The surface covered here is a mostly helical face of the target: greasy side chains run along it, with arginines toward one end and a short loop at the other. The target is a Pseudomonas protein with a resolvase/invertase-type recombinase catalytic domain, and the sequence below may be only one domain of it. Enzymes of this family cut and rejoin DNA. The binder is a 64-residue minibinder made of two helices joined by a loop. Every structure and every outcome on this page came from a computer model, not from a laboratory measurement, so whether any of these designs really binds is unknown.

Target sequence: MTIFAYVRATATHPSGDAQRNEIAAAHRVERWFKDVELGESTSILELPGFSELFKLARKGDTVIVYANECLGSSVRAFLQALEALQKRGVQVMSVQGGDLSAFGRQVFRTLNSIARLRDTVRGAR
Starting binder: MSDSSGKFANGMFEWLEDLEELYEEFKEEVKDGDDSEESERKLKDLKKNLEKLKKLVDKLAKRQ

Backbone model:
């Protein structure tokens, strides 16, 4: 089990140093990864810092971020990042947002519940 | 957080509204159609999951 931290400096968030200090105060981080904001349309999976973290993260590992927006500036981007980490069994935690893994699991359960109901009601008849 | 934080929170609420609308569509389809024990159980399960999701979305939006 490895504890990673991901820092993403943006115009609306504290500096990368401030994010690092807040994360370090709450968690014993083993490895740090960092990106600078590259714009709204850039997928986090294409960013060099997150890409390196993603190559190393495995089932049972934890990723700590300062805030939800560090994973994505849009709802779509945020949910995609959570899904990618959840598929690997990686726990995601936010200093400001709390345990994001619980949120991601509930999203998955809800979407699966929709799919099962759809198959029953609208399936091949 | 600034304007982008409010935009994120609004996006989350809009997404949740879309899911709730879909639930209402299925509720009517079950009512008008199959109305089997299996269909009603799955509809109830979806409602429970949406209630839990709504609470987590509310918490996520307020912490921003």
């Amino acid at each position: 089990m490895t504890i990673f931290a991901y820092v993403r400096a943006t115009a609306t968030h504290p500096s990368g140093d401030a994010q690092r200090n807040e994360i370090a105060a709450a968690h014993r981080v083993e490895r740090w990864f960092k990106d600078v904001e590259l714009g709204e349309s850039t997928s986090i999976l294409e960013l060099p810092g997150f890409s390196e973290l993603f190559k190393l993260a495995r089932k049972g590992d934890t990723v700590i971020v300062y805030a939800n927006e560090c994973l994505g500036s849009s709802v779509r981007a945020f949910l995609q990042a959570l899904e990618a980490l959840q598929k690997r069994g990686v726990q995601v935690m936010s200093v400001q947002g709390g345990d994001l893994s619980a949120f991601g699991r509930q999203v998955f359960r809800t979407l699966n519940s929709i799919a099962r109901l759809r198959d029953t009601v609208r399936g091949a008849r | 957080m600034s304007d982008s934080s409010g935009k994120f929170a609004n996006g989350m609420f809009e997404w949740l509204e879309d899911l709730e609308e879909l639930y209402e569509e299925f509720k009517e389809e079950v009512k008008d159609g199959d109305d089997s024990e299996e269909s009603e159980r799955k509809l109830k399960d979806l409602k429970k999951n949406l209630e839990k999701l709504k609470k987590l979305v509310d918490k996520l939006a307020k912490r921003q």

In the starting model, the binder's first helix set Phe8, Met12 and Trp15 against target residues Asn68, Val75, Phe78, Leu79, Phe103 and Val107. Further along, binder Glu25 and Glu29 formed salt bridges with target Arg122. The second helix laid Leu43, Leu46, Leu50, Leu53, Leu56, Val57 and Leu60 along the target's helical stretch from Phe103 to Leu117, with Leu60 also reaching Asn68 and Phe78. Each mutant below is compared with the parent, meaning the best design at that point.

The first mutant carried W15T, D34K, K42S and N49L. In the parent, Trp15 packed on target Leu79 and Val107, Asp34 grazed Thr120, and Lys42 packed on Leu117 and hydrogen-bonded to Thr120. Asn49 hydrogen-bonded to Gln106 through both backbone and side chain, and packed on Arg109 and Thr110. The set was predicted to be strongly damaging, and the parent was kept. Thr15 only brushed Val75, Ser42 lost the hydrogen bond, and Leu49 kept its packing but not its side-chain hydrogen bond. The likely reason is lost hydrophobic and polar contact together, with no way to divide the blame.

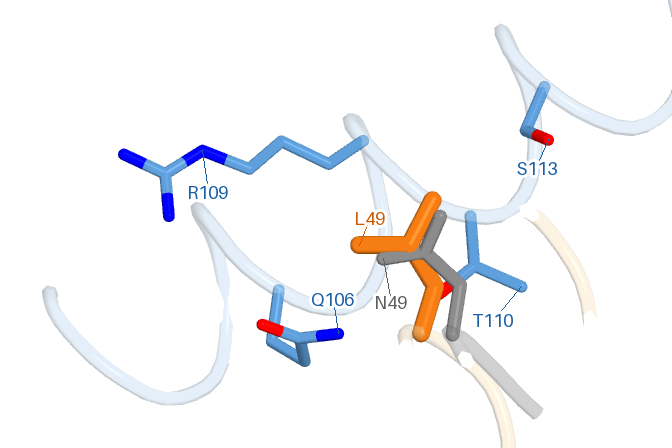
N49L beside target residues Gln106, Arg109, Thr110 and Ser113, with the old side chain in gray, the new one in orange and the target's residues in blue. Throughout, dashed lines are the polar contacts of just the one model drawn; the text counts only contacts that most of the models share.

Another mutant of the same parent combined L19P, L22Q, K42E and Q64D. Leu19 had lightly touched target Ile114, Leu22 had packed on it, Lys42 had contacted Leu117 and Thr120, and Gln64 had skimmed Asn68 and Glu69. This mutant came out far behind in the prediction. The whole binder shifted: Phe8 left Asn68 and Phe78 for Glu83 and Phe108, while residues 19, 22 and 64 held no steady contact. Proline fits poorly inside a helix, which may have contributed, although the other substitutions cannot be excluded.

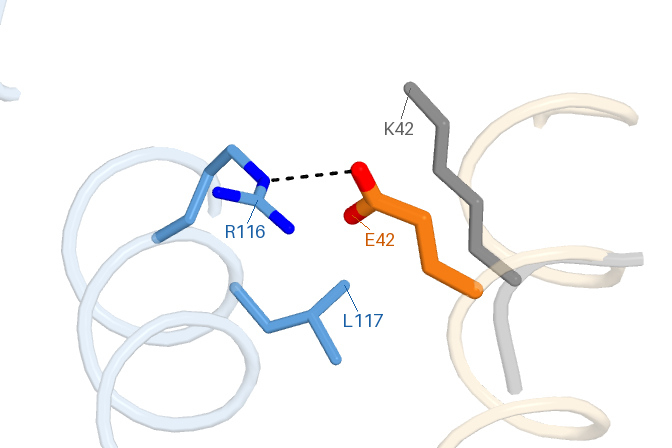
K42E near target residues Arg116 and Leu117, with the old binder laid onto the new pose.

F8S, L46H, L50Q and R63L came together in the next mutant. Phe8 had packed on target Asn68, Val75 and Phe78; Leu46 on Ile114 and Leu117, with a backbone hydrogen bond to Ser113; Leu50 on Thr110; and Arg63 on Gly97. The combination was predicted to be strongly damaging. The model could not place the mutant with confidence, so its new contacts cannot be read. Three of the four substitutions put polar side chains where hydrophobic ones had been, a plausible cause.

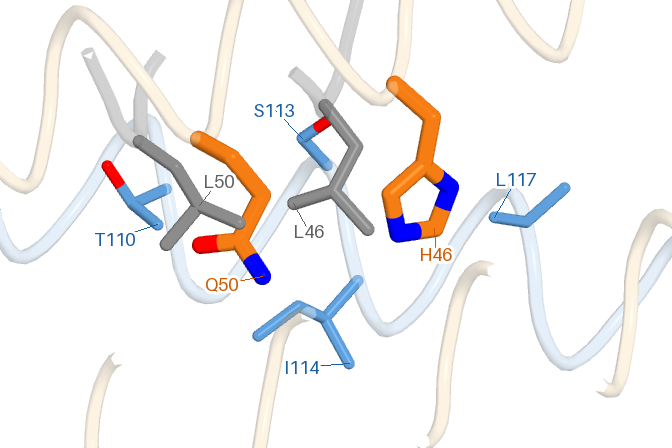
L46H and L50Q near target residues Thr110, Ser113, Ile114 and Leu117, with the variant laid onto the earlier design's pose.

A further mutant held M12H, L22Y, L43F and L56E. In the parent, Met12 sat against target Val75 and Phe103, Leu22 against Ile114, Leu43 against Leu117, and Leu56 against Phe103 and Gln106. The prediction put it far behind the parent, again without a dependable binding pose. A negative charge at position 56, facing Phe103, is one likely problem, but it was not tested apart from the others.

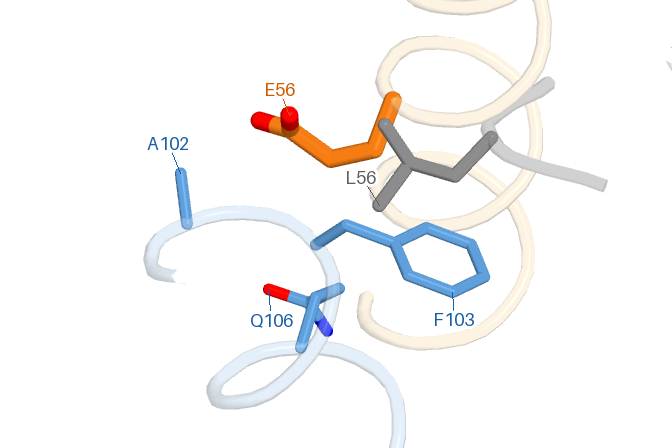
L56E near target residues Ala102, Phe103 and Gln106.

S39D, K52R, L53F and R63K made up the following mutant. Ser39 had only grazed target Leu117, Thr120 and Val121; Lys52 had packed on Gln106; Leu53 had packed on Phe103, Gln106, Val107 and Thr110; and Arg63 had packed on Gly97. Together they were predicted to be damaging, though less severely than the sets above. Arg52 still packed on Gln106, but Phe53 kept only Phe103 and Val107, and Lys63 merely brushed Gln96 and Gly97. The bulkier phenylalanine probably filled the space around Leu53 less well.

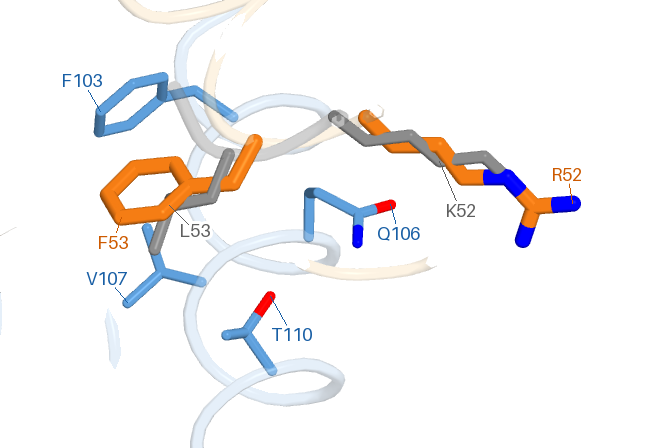
L53F and K52R near target residues Phe103, Gln106, Val107 and Thr110.

The next mutant brought in M12K, L22F and D45V. Met12 had rested on target Val75 and Phe103, Leu22 on Ile114, and Asp45 had just reached Ser113. The trio came out far behind in the prediction. Lys12 and Val45 held no steady contact, Phe22 moved to Arg118, and the binder shifted, pulling Phe8 away from Asn68 and Phe78. A charged lysine suits the greasy patch around Val75 and Phe103 poorly, which may explain much of the loss.

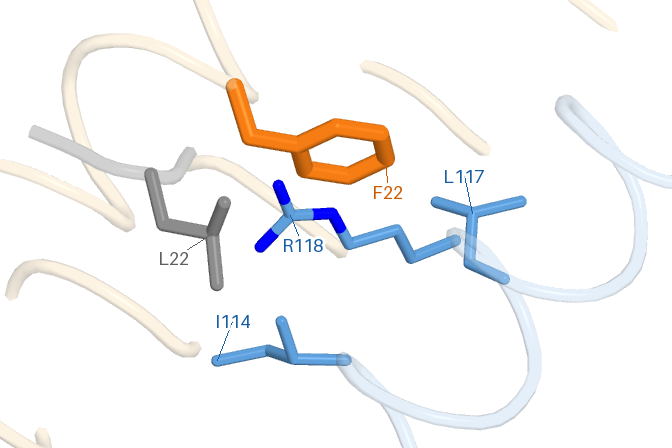
L22F near target residues Ile114, Leu117 and Arg118.

F8H, K42F, L46Y and L53I were then combined. They replaced Phe8 on target Asn68, Val75 and Phe78; Lys42 on Leu117 and Thr120; Leu46 on Ile114 and Leu117; and Leu53 on Phe103, Gln106, Val107 and Thr110. The mutant was predicted to be strongly damaging. No trustworthy placement emerged, so the contacts do not show which substitution mattered. The more polar histidine at position 8 is one candidate.

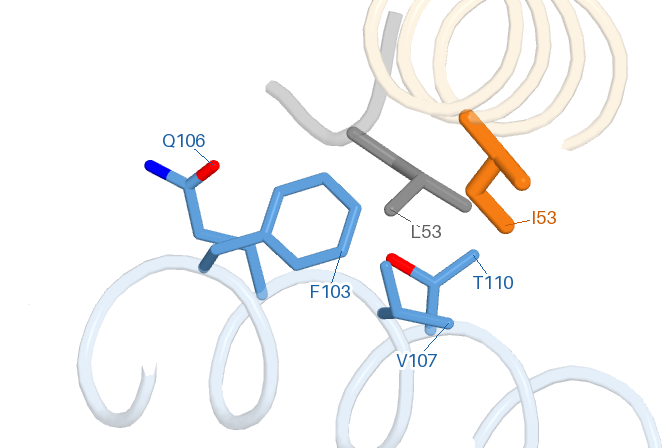
L53I near target residues Phe103, Gln106, Val107 and Thr110.

Another mutant contained F26Q, N49I, V57F and L60Q. Phe26 had packed on target Leu117, Arg118 and Arg122; Asn49 had hydrogen-bonded to Gln106 and Thr110; Val57 had touched Phe103; and Leu60 had covered Asn68, Phe78 and Phe103. This set, too, fell far behind in the prediction, and its pose was too uncertain to interpret. Two hydrophobic contacts had become polar, and one polar residue had become greasy, so mismatched polarity is a reasonable guess.

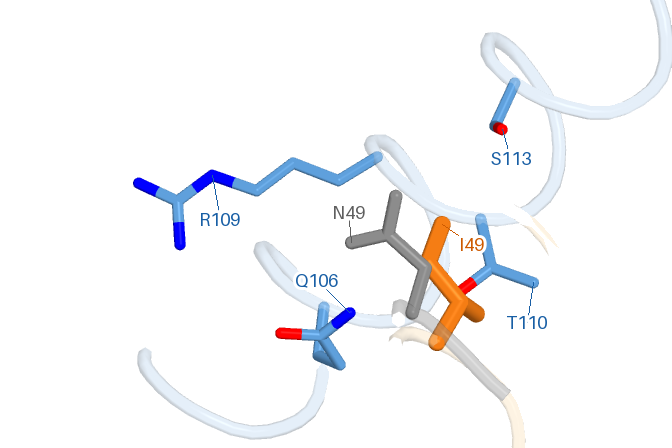
N49I near target residues Gln106, Arg109, Thr110 and Ser113, with the variant laid onto the earlier design's pose.

D34S, K52I and R63E formed a three-part mutant. Asp34 had grazed target Thr120, Lys52 had packed on Gln106, and Arg63 had packed on Gly97. The changes were predicted to be tolerated, with no real gain, so the parent stayed in place. Ile52 still packed on Gln106, Ser34 had no steady partner, and Glu63 only skimmed Gly97. These positions probably lie at the margin of the interface, where the modelled binding depends less on any one side chain.

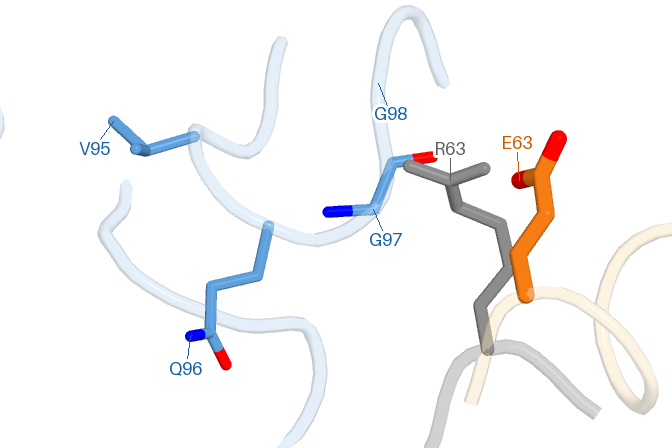
R63E near target residues Val95, Gln96, Gly97 and Gly98.

S4A, F8M and W15F came next. Ser4 had scarcely met target Thr12, Phe8 had packed on Asn68, Val75 and Phe78, and Trp15 had packed on Leu79 and Val107. The mutant was predicted to be advantageous, a plain gain, and all three substitutions were carried forward in a new parent. Ala4 now packed on Glu69; Met8 on Glu69, Ser74, Val75 and Phe78; and Phe15 on Val75 as well as Leu79 and Val107. The smaller hydrophobic side chains may have fitted this patch more closely, but the three were never separated.

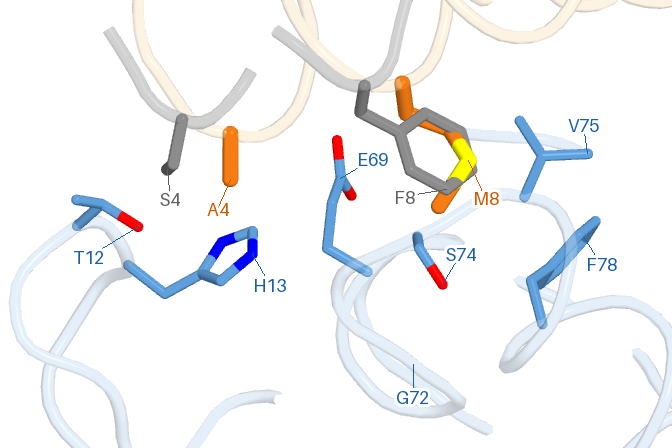
F8M and S4A near target residues Thr12, His13, Glu69, Gly72, Ser74, Val75 and Phe78.

On this new parent, a mutant combined L19G, E38D, L53F and R63P. Leu19 had lightly touched target Thr110, Leu111 and Ile114; Glu38 had packed on Thr120; Leu53 had packed on Phe103, Gln106, Val107 and Thr110; and Arg63 now only brushed Gln96. The prediction was strongly damaging. Phe53 again kept just Phe103 and Val107, Asp38 barely met Thr120, and binder Phe15 and Val57 lost Val107 and Phe103 respectively. Glycine and proline both tend to weaken helices, a likely part of the trouble.

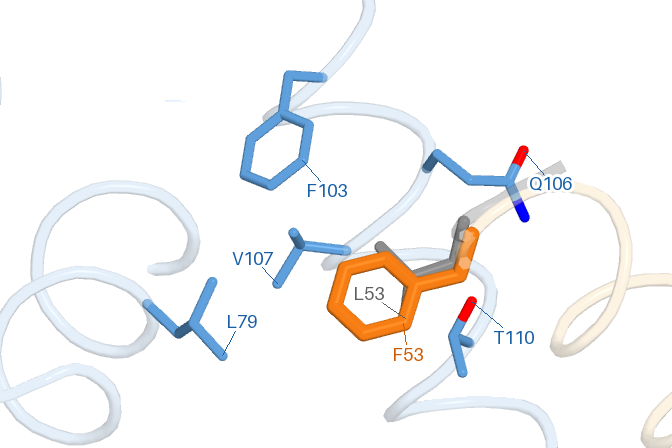
L53F near target residues Leu79, Phe103, Gln106, Val107 and Thr110.

The next mutant paired D34N and S39P with K62A. Asp34 had brushed target Thr120 and Val121, Ser39 had grazed Leu117, Thr120 and Val121, and Lys62 had touched nothing steadily. The set was predicted to be tolerated, about level with the parent, which was retained. Pro39 packed on Thr120, while Asn34 and Ala62 made no steady contact. Position 39 lies close to the loop between the helices, where proline is often easier to accommodate than in mid-helix.

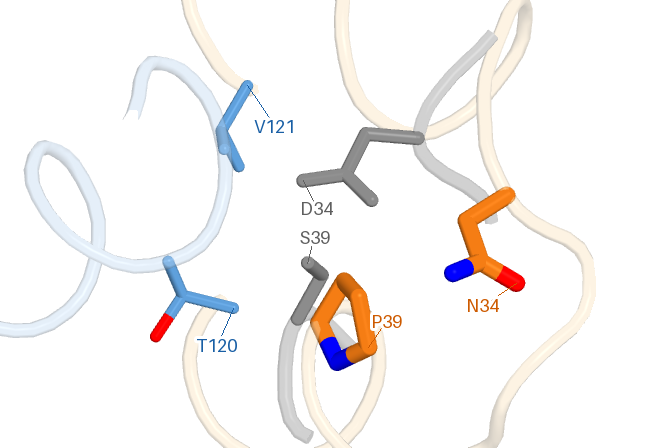
S39P and D34N near target residues Thr120 and Val121.

M8T, M12Q and E29R were introduced together. Met8 had packed on target Glu69, Ser74, Val75 and Phe78; Met12 on Val75, Phe78 and Phe103; and Glu29 on Val121, with a salt bridge to Arg122. This mutant trailed far behind in the prediction. Thr8 lost steady contact, Gln12 only touched Val75, and Arg29 no longer had its salt bridge. Arg29 and target Arg122 carry the same charge, and the two methionines had given way to more polar side chains; either change could have hurt.

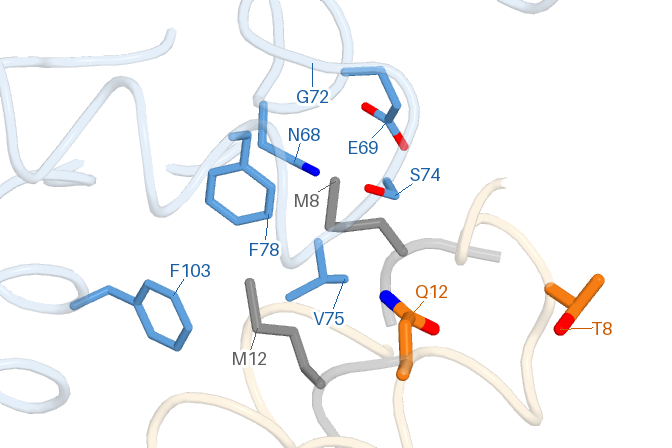
M12Q and M8T near target residues Asn68, Glu69, Gly72, Ser74, Val75, Phe78 and Phe103.

Another mutant carried K42Y, L53N and R63Q. Lys42 had packed on target Leu117 and hydrogen-bonded to Thr120, Leu53 had covered Phe103, Gln106, Val107 and Thr110, and Arg63 had brushed Gln96. It was predicted to be damaging, by a plain rather than a large margin. Tyr42 packed on Arg116, Leu117 and Thr120, and Gln63 on Gly97. Asn53 gained a hydrogen bond to Thr110 but no longer packed on Phe103. That polar contact probably did not repay the lost hydrophobic one.

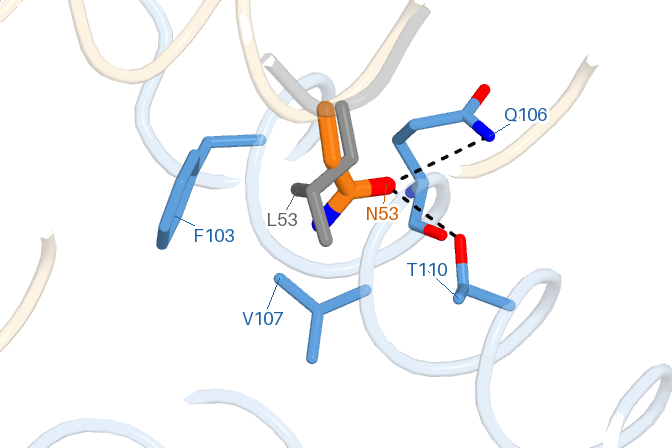
L53N near target residues Phe103, Gln106, Val107 and Thr110.

N49D, K52G and L60I followed. Asn49 had hydrogen-bonded to target Gln106 and Thr110 and packed on Arg109, Lys52 had packed on Gln106, and Leu60 had packed on Gly97 and Phe103. The prediction found the mutant tolerated, roughly equal to the parent, which remained the reference. Asp49 kept a backbone hydrogen bond to Gln106 and its packing on Arg109, and added a hydrogen bond to Ser113. Gly52 barely met Gln106, while Ile60 stayed on Phe103. Polarity at 49 and greasiness at 60 were both preserved, which may be why little changed.

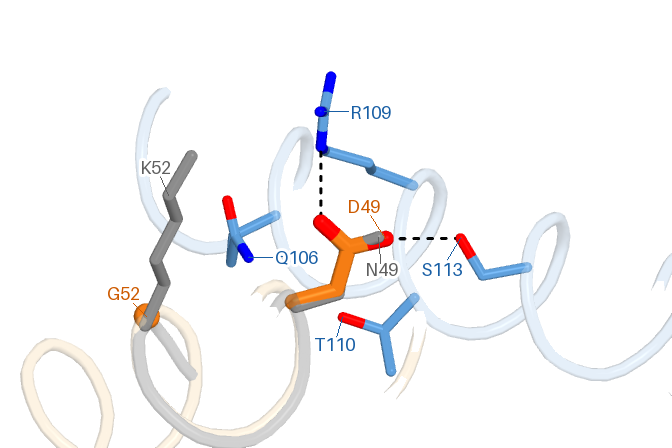
N49D and K52G near target residues Gln106, Arg109, Thr110 and Ser113.

The next mutant contained L19K, E38R and L53I. Leu19 had skimmed target Thr110, Leu111 and Ile114, Glu38 had packed on Thr120, and Leu53 had spanned Phe103, Gln106, Val107 and Thr110. It came out behind in the prediction, a plain loss. Lys19 packed on Ile114 and Arg38 stayed on Thr120, but Ile53 kept only Gln106 and Val107. Losing Phe103 and Thr110 at position 53 is the clearest candidate, though not an isolated one.

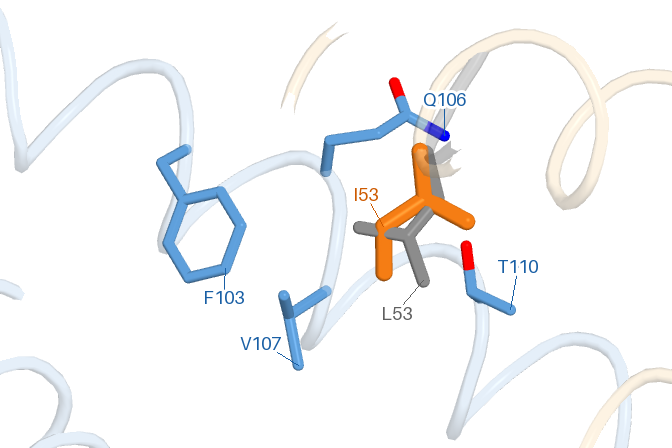
L53I near target residues Phe103, Gln106, Val107 and Thr110.

A9M, K48D, L60M and Q64M arrived as a group. Ala9 and Lys48 had no steady target contact, Leu60 had packed on target Gly97 and Phe103, and Gln64 had grazed Gln96. The mutant was predicted to be advantageous, another plain gain, and all four substitutions joined the parent. Met60 stayed on Phe103, and Met64 lightly touched Asn68, Gln96 and Gly97. Elsewhere, Met8 reached Asn68, Leu22 packed on Ile114, and Arg63 hydrogen-bonded to the backbone of Val95. Extra contact near the loop may have helped; Met9 and Asp48 still touched nothing steadily, so the contacts do not explain any part they played.

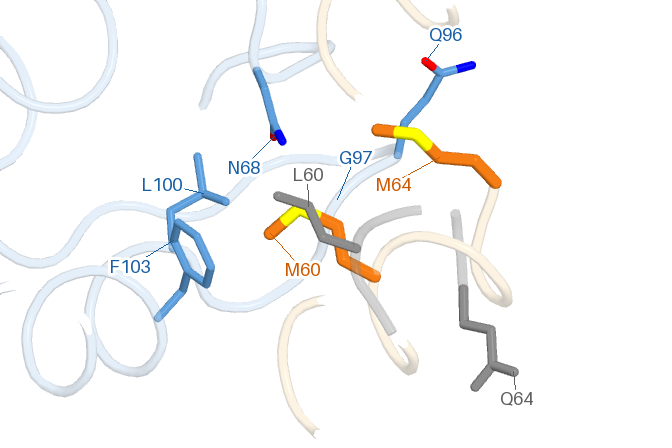
L60M and Q64M near target residues Asn68, Gln96, Gly97, Leu100 and Phe103.

The last mutant combined F15M, K42F, L46K and L53H. Phe15 had packed on target Val75, Leu79 and Val107; Lys42 on Arg116 and Leu117, with a hydrogen bond to Thr120; Leu46 on Ile114 and Leu117; and Leu53 on Phe103, Gln106, Val107 and Thr110. The group was predicted to be strongly damaging, and no reliable pose was found. Lysine at 46 and histidine at 53 would put charge or polarity against greasy target residues, a probable but unproven cause.

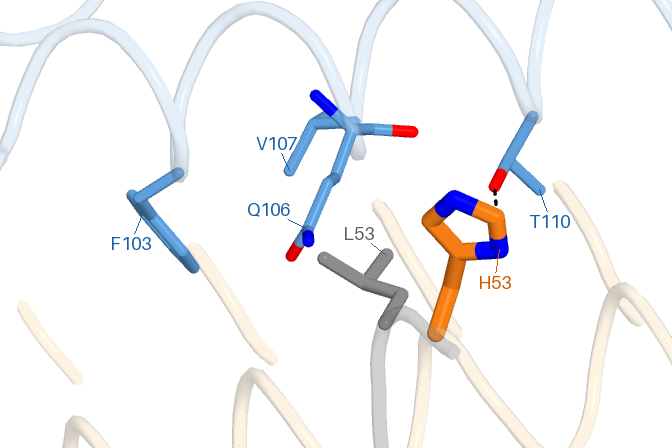
L53H near target residues Phe103, Gln106, Val107 and Thr110.

The best design was therefore the parent of that last mutant, carrying S4A, F8M, A9M, W15F, K48D, L60M and Q64M. It was predicted to be far better than the starting binder, with a confident modelled interface.

Final binder: MSDASGKMMNGMFEFLEDLEELYEEFKEEVKDGDDSEESERKLKDLKDNLEKLKKLVDKMAKRM

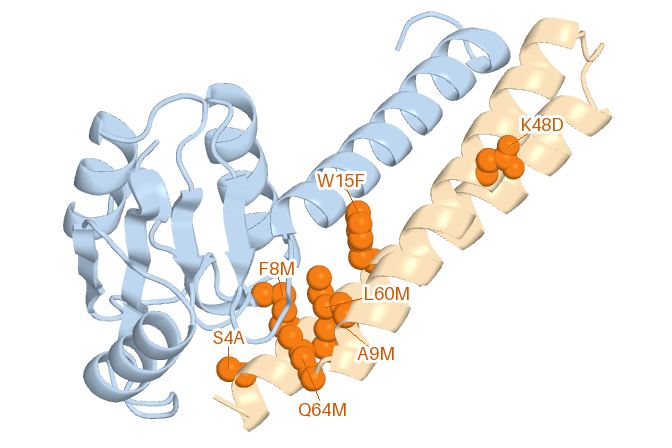
The whole final complex, with the target in pale blue, the binder in pale orange and the side chains that differ from the start as orange spheres.

Substitutions always came in groups, so what this target wants from a binder can be stated only as what the predictions favored. At the center, they favored leucine at 53, which spans target Phe103, Gln106, Val107 and Thr110: every group that replaced it, with phenylalanine, isoleucine, asparagine or histidine, came out behind. They also favored a hydrophobic residue at 12 against Val75 and Phe103, since the groups with histidine, lysine or glutamine there all fell far behind. Position 8 followed a similar pattern, with methionine in an advantageous group and serine, histidine and threonine in strongly damaging ones. At 15, phenylalanine appeared in a gain, while threonine and methionine appeared in large losses.

Leucine at 46 and 22 looked worth keeping over target Ile114, as every group that changed either was strongly damaging. Position 60 accepted isoleucine or methionine in groups that held level or gained, but glutamine came with a large loss. Position 49 seemed to want a polar side chain near Gln106 and Ser113: aspartate was tolerated, whereas leucine and isoleucine sat in damaging groups. Lysine at 42, near Leu117 and Thr120, was never replaced without a predicted loss.

Toward the arginine end, Glu25 and Glu29 suit target Arg122 by charge, and the one group that reversed the charge at 29 did badly. The margins were more forgiving: 34, 39 and 52 each took some substitutions without a predicted penalty, and so did 63, although its arginine contacts the loop in the final model. The main things to avoid are polar or charged side chains facing Val75, Phe103 and Ile114, and proline or glycine in the middle of the first helix, with the caution that no substitution was tested alone.